# Side-chain changes in a minibinder against an Enterococcus YokE-like PH domain

A surface that mixes exposed hydrophobic groups with charged and polar ones poses a problem of balance: a binder gains by burying nonpolar area, but pays for each polar group it strips of water and leaves without a partner. The target here, a YokE-like PH domain-containing protein from an unclassified Enterococcus, presents such a surface across its strands and loops.

Target sequence: MFVLTKRGLQHLAAPYMTAGTAMAYGKWQSFNAPSSRCLLLLDDQCLQILSLNLFCTKVLYAQSIQLTALEEVRFKRHLSVATLHFTHGNQGYRFQLPLTILTLGNWQSVFFSRCDGLLG

Starting minibinder, 71 residues: QGYYEGMYQLALSLLLGAKSLEEAELAKYQFVFEMGDEPKAHPPGSPEYEELQRHAANFARELARVRRRFQ

Structure prediction before any mutation:
Amino acid sequence: MFVLTKRGLQHLAAPYMTAGTAMAYGKWQSFNAPSSRCLLLLDDQCLQILSLNLFCTKVLYAQSIQLTALEEVRFKRHLSVATLHFTHGNQGYRFQLPLTILTLGNWQSVFFSRCDGLLG
Amino acid sequence: QGYYEGMYQLALSLLLGAKSLEEAELAKYQFVFEMGDEPKAHPPGSPEYEELQRHAANFARELARVRRRFQ
């Protein structure tokens, strides 16, 4: 059975995290099927994108982008999800992030607050 | 497909574990997040479309049962 847990996602993210990194779960919507489940990791310098397999047990692909390299950044909260859009390397990136995920406590809201402060 | 069953089972486990109406509504939002656009990838009448419609109908029945439990 597929279950999103703090422990499981922290395990996947550990090699990519530093102190103060905020993490959120969501979907990478910038390309066709299959849409990727992902973790977004945000610190003072970088946004990292970890594409996950369907069961969120493995990182399939990781990319790190300096915050100064993000262009046309738009972060917006909607009724049940937030959206994060930006351009990097002439590619459009689109993410949908649930506002709350019961098994992850306050992770999403902490990440969104960091987005407000750093991507503003 | 095990792909859609996994997504459905996640949302269902959150719904069945809900301890309040608020938690049940959050499980519904997660179901919509994980599953809501998936039928669009398949022609109506295809096996995949019908499977996804069955999952949605089953989730809706369980949601109604859970909502009654908290009223």

All structures and outcomes are computed, by predicting each complex and assessing its interface, and none is measured. Each mutant is compared with the parent sequence, meaning the best design up to that point. The starting design cannot be placed on the target with confidence.

## Helix 2 and the target's basic residues

The change p.Glu38Trp, in binder helix 2, is predicted to be neutral. Neither the glutamate nor the tryptophan version has a reliable binding mode, so there are no contacts to compare, and the parent sequence stays.

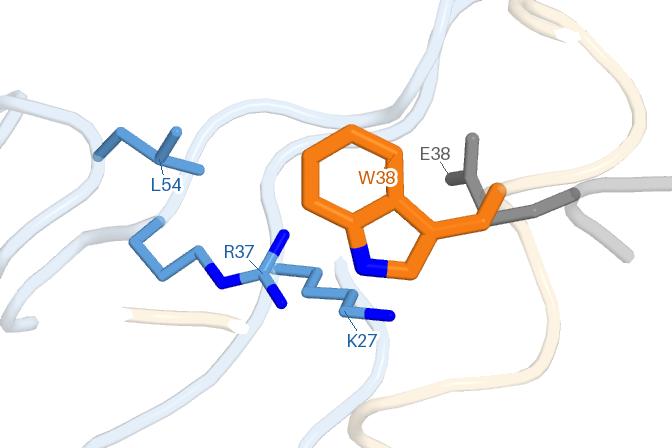
The p.Glu38Trp change, with the old side chain in gray, the new one in orange, and target Lys27, Arg37 and Leu54 in blue. Dashes in these pictures mark polar contacts in a single prediction; only those that persist from model to model count as bonds in the text.

Further along helix 2, p.Ala41Arg is predicted to stabilize the complex. The binder now takes a defined position, with Arg41 resting against target Pro34 and hydrogen bonding to the backbone of target Ser35. Arginine's reach probably lets it engage this loop where alanine cannot, despite the nearby positive charge of target Arg37. The change is carried forward.

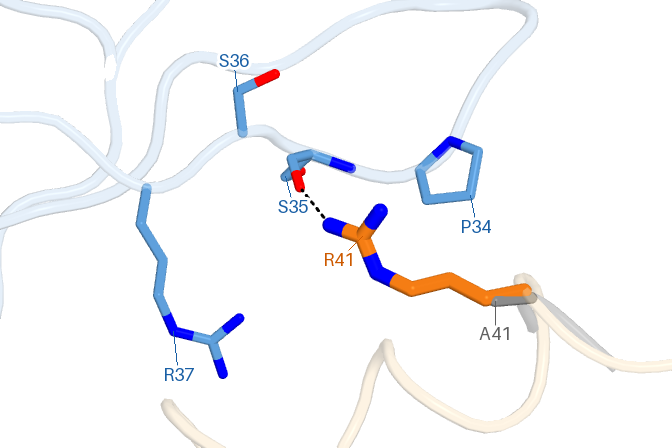
The p.Ala41Arg change, with the old binder laid onto the new pose, beside target Pro34, Ser35, Ser36 and Arg37.

The p.Glu38Tyr mutant is inferior by the score. In the new parent sequence, binder Glu38 forms salt bridges with target Lys27 and Arg37; with tyrosine, the placement becomes uncertain. Lost charge, added bulk or both could be responsible, and glutamate is retained.

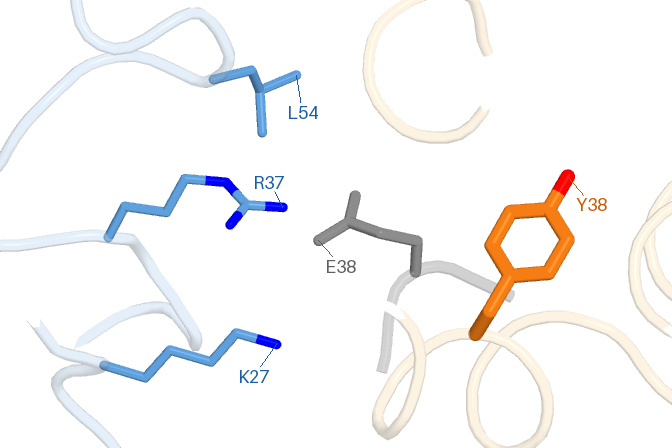
The p.Glu38Tyr change near target Lys27, Arg37 and Leu54.

One helical turn earlier, p.Glu34Leu is expected to reduce affinity sharply. Binder Glu34 lies against target Tyr25 and hydrogen bonds to it, while engaging target Arg37 through a salt bridge and a backbone hydrogen bond. A leucine side chain offers neither charge nor hydrogen bonding, which plausibly explains why no dependable complex emerges. The change is dropped.

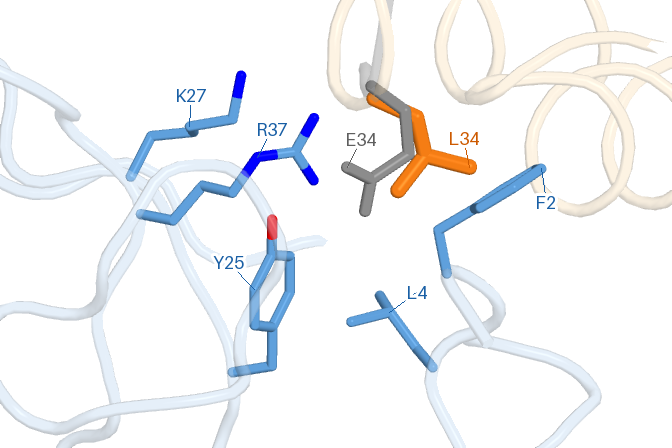
The p.Glu34Leu change among target Phe2, Leu4, Tyr25, Lys27 and Arg37.

At the same position, p.Glu34Gln is predicted to be harmful, though less so than leucine, and is also dropped. Glutamine preserves the shape of glutamate and can hydrogen bond, yet the binding mode is again unresolved. This suggests that the charge facing target Arg37 matters in its own right.

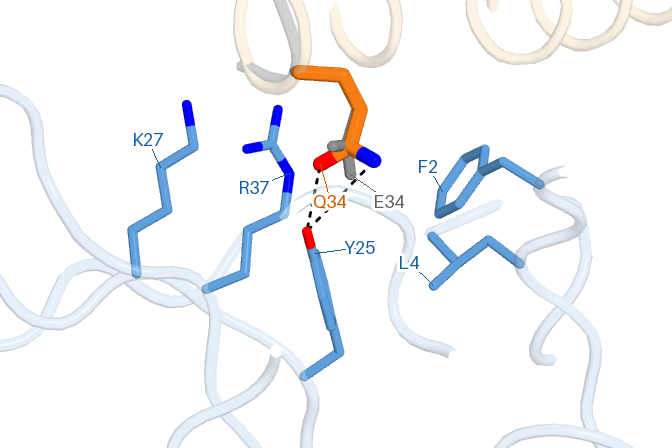
The p.Glu34Gln change with target Tyr25, Lys27, Arg37 and their neighbors.

## Both helices and the target's N-terminal region

In binder helix 1, p.Gly6Val is predicted to be harmless but brings no advantage. Glycine only grazes target Met1 and Phe2, whereas valine sits against Phe2, and binder Leu10 gains contact with target Val3. Binder Glu38 meanwhile loses its salt bridge to target Lys27. The added packing appears to be worth little overall, and Gly6 stays.

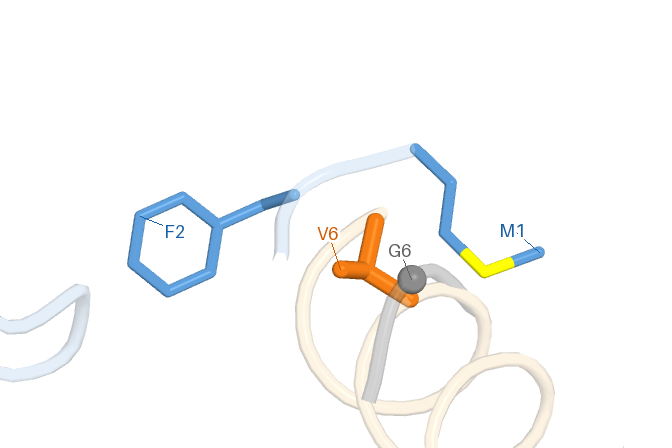
The p.Gly6Val change beside target Met1 and Phe2.

In helix 2, p.Glu34Arg is predicted to diminish binding greatly and is not kept. The glutamate's bonds to target Tyr25 and Arg37 give way to a model with no trustworthy placement. Repulsion from Arg37 is a likely contributor, and the leucine, glutamine and arginine results together point to a need for negative charge here.

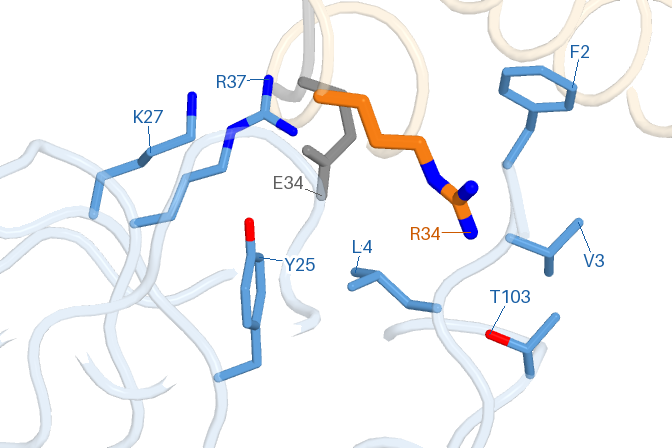
The p.Glu34Arg change with target residues including Phe2, Tyr25, Lys27 and Arg37.

The change p.Gln30Trp, also in helix 2, is predicted to destabilize the complex severely. Binder Gln30 only brushes target Leu4, Ile101, Leu102 and Thr103, and with tryptophan the binder no longer docks convincingly. Although these surroundings are largely hydrophobic, they may have no room for a rigid indole ring. Glutamine remains.

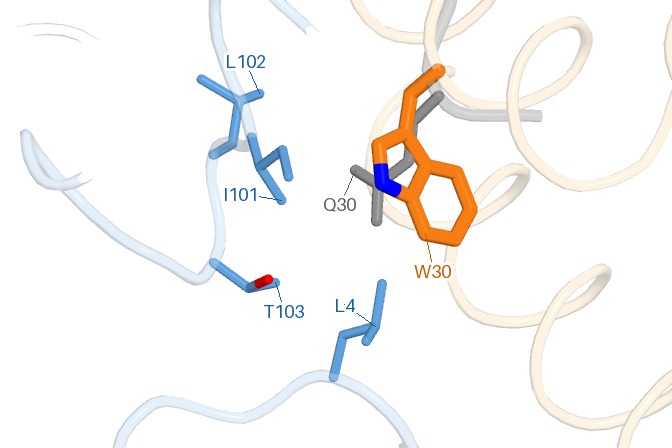
The p.Gln30Trp change among target Leu4, Ile101, Leu102 and Thr103.

In helix 1, p.Leu10Tyr is expected to enhance affinity greatly. Leucine makes only marginal contact with target Leu4, while tyrosine nestles against target Phe2, Val3, Leu4 and Thr103 and hydrogen bonds to Thr103. Binder Gln30 also settles against target Ile101, although the salt bridge from binder Glu38 to target Lys27 is lost. The ring and its hydroxyl seem well suited to bridging the target's N-terminal segment and the Thr103 loop. This mutant, which also carries Arg41, becomes the parent sequence.

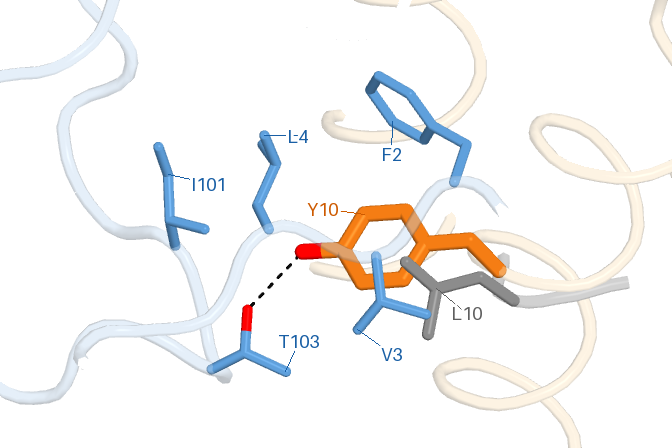
The p.Leu10Tyr change with target Phe2, Val3, Leu4, Ile101 and Thr103.

## Helix 2 and the target's strands

The p.Glu38Ala mutant is about level with the parent sequence by the score and is not adopted. Alanine gives up the salt bridge to target Arg37 and makes no lasting contact. Binder Arg41 loses its hydrogen bond to target Ser35, while binder Glu23 gains contact with target Leu102. The charge at position 38 thus seems dispensable in this background, so the earlier tyrosine penalty may reflect bulk. Tryptophan was tried when there was no defined binding mode to disturb.

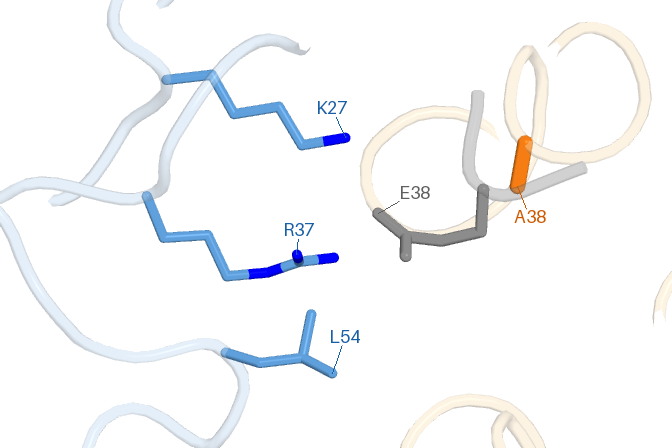
The p.Glu38Ala change near target Lys27, Arg37 and Leu54.

The helix 2 change p.Phe33Tyr is predicted to diminish binding. Binder Phe33 lies against target strand residues Tyr25, Gly26, Lys27, Val81, Gln96 and Pro98, with a backbone hydrogen bond to Lys27. Tyrosine adds hydrogen bonds to the backbone of target Lys27 and Gln96 but loses the Tyr25 contact.

Elsewhere, binder Tyr3 gains a hydrogen bond to target Arg37 and binder Glu23 meets target Leu102, while binder Met7, Glu38 and Arg41 lose their respective links to target Leu54, Arg37 and Ser35. Accommodating the hydroxyl may shift the binder at a cost that the new bonds do not repay. Phenylalanine is kept.

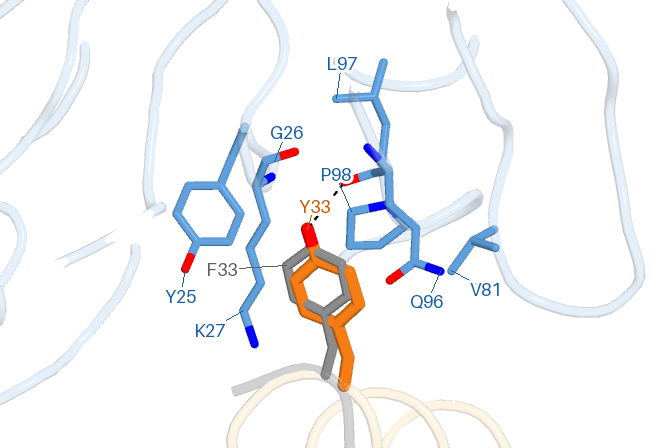
The p.Phe33Tyr change with target residues including Tyr25, Lys27, Val81, Gln96 and Pro98.

## The flanking loops and the strand surface

In the binder's N-terminal loop, p.Tyr3Leu is predicted to be helpful. Both side chains contact target Leu54 and Phe55, and the only new contact is between binder Glu23 and target Leu102. That pairing also arises in mutants that do not improve, so the contacts do not clearly explain the gain; leucine may simply fit this hydrophobic patch better. Leu3 joins Tyr10 and Arg41 in the parent sequence.

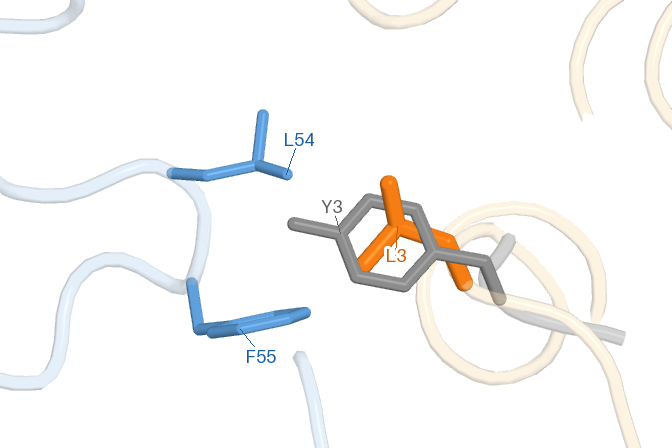
The p.Tyr3Leu change beside target Leu54 and Phe55.

The p.Phe33Trp mutant is far inferior by the score and is set aside. Tryptophan keeps all of the phenylalanine's partners and adds target Leu97, while binder Glu23 parts from target Leu102. These small differences do not account for so large a penalty, though the larger ring may strain a close fit.

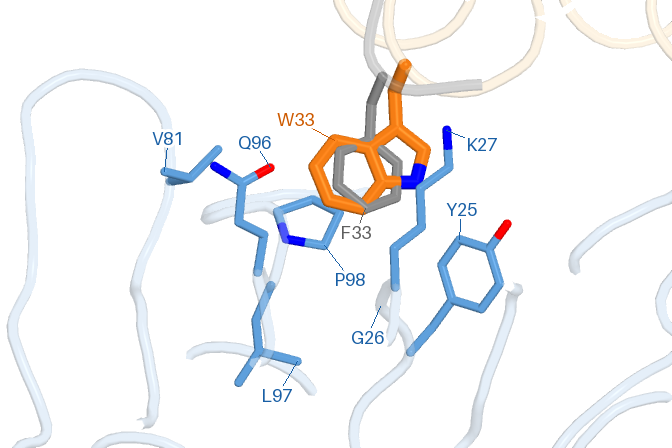
The p.Phe33Trp change with target residues including Tyr25, Lys27, Val81, Leu97 and Pro98.

In helix 1, p.Ala11Leu is expected to leave affinity about the same. Neither residue touches the target consistently, which probably explains the tolerance. Binder Tyr10 gains a hydrogen bond to the backbone of target Leu4, while binder Met7, Tyr10 and Leu14 lose packing against target Arg37, Thr103 and Leu102, respectively. The parent sequence is unchanged.

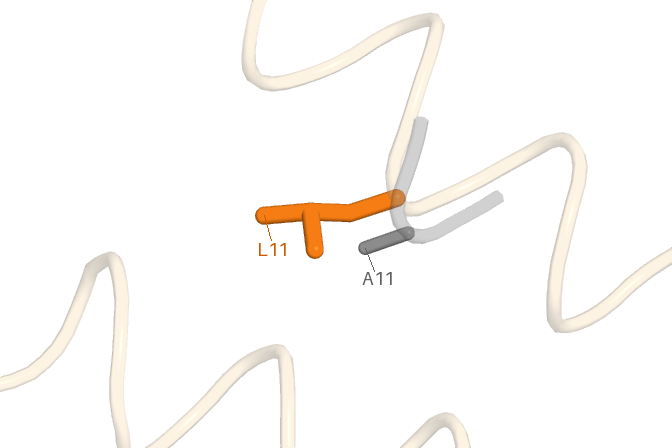
The p.Ala11Leu change, with no target residue near enough to be drawn.

One turn further on, p.Leu14Lys is predicted to be very harmful. Binder Leu14 rests on target Leu102, whereas lysine only skims Leu102 and Thr103, and binder Glu23 also loses its contact with Leu102. A charged amine is costly to remove from water and is probably a poor partner for this nonpolar side chain. Leucine stays.

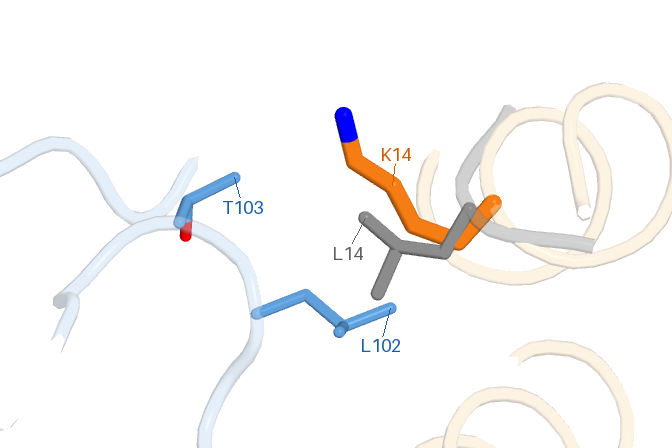
The p.Leu14Lys change beside target Leu102 and Thr103.

In helix 2, p.Phe33Leu is predicted to destabilize the complex strongly and is rejected. The phenylalanine's broad contact with the target strands gives way to an uncertain placement. Leucine is hydrophobic but smaller and not flat, so, taken with the tyrosine and tryptophan results, this site appears to select for the size and shape of a plain phenyl ring.

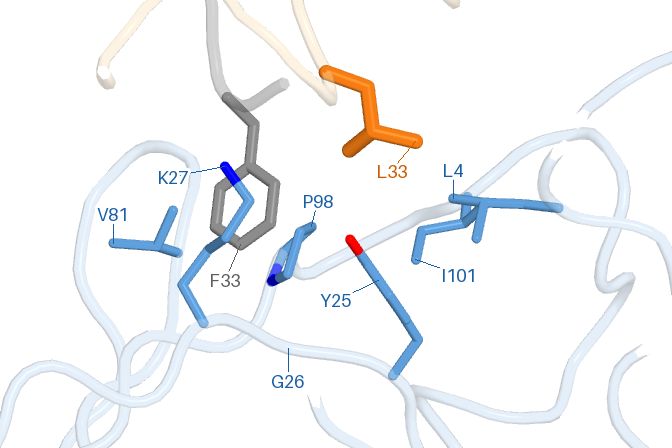
The p.Phe33Leu change with target residues including Tyr25, Gly26, Lys27, Val81 and Pro98.

## The whole interface

The best design combines p.Tyr3Leu, p.Leu10Tyr and p.Ala41Arg. It is far superior to the start by the score, and its interface is predicted with confidence.

Final sequence: QGLYEGMYQYALSLLLGAKSLEEAELAKYQFVFEMGDEPKRHPPGSPEYEELQRHAANFARELARVRRRFQ

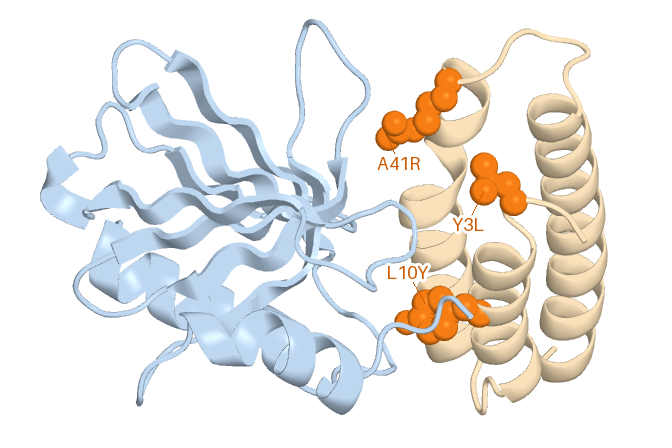
The whole final complex, with the target in pale blue, the binder in pale orange, and side chains that differ from the start as orange spheres.

On binder helix 2, the predictions favor phenylalanine at position 33 against the target's strands, a negatively charged glutamate at 34 facing target Tyr25 and Arg37, and arginine at 41 reaching target Pro34 and Ser35. Toward the binder's N terminus, they favor leucine at 3 on target Leu54 and Phe55, tyrosine at 10 between the target's N-terminal segment and Thr103, and a nonpolar residue such as leucine at 14 on target Leu102. Binder positions 6, 11 and 38 tolerate valine, leucine and alanine, respectively, without gain.

The predictions argue against removing or reversing the charge at binder position 34, placing lysine at 14, introducing tryptophan at 30 or tyrosine at 38, and making the side chain at 33 larger, smaller or more polar. Extra contacts alone do not ensure better predicted binding: the side chains that fare best appear to match both the shape and the polarity of the patch they face.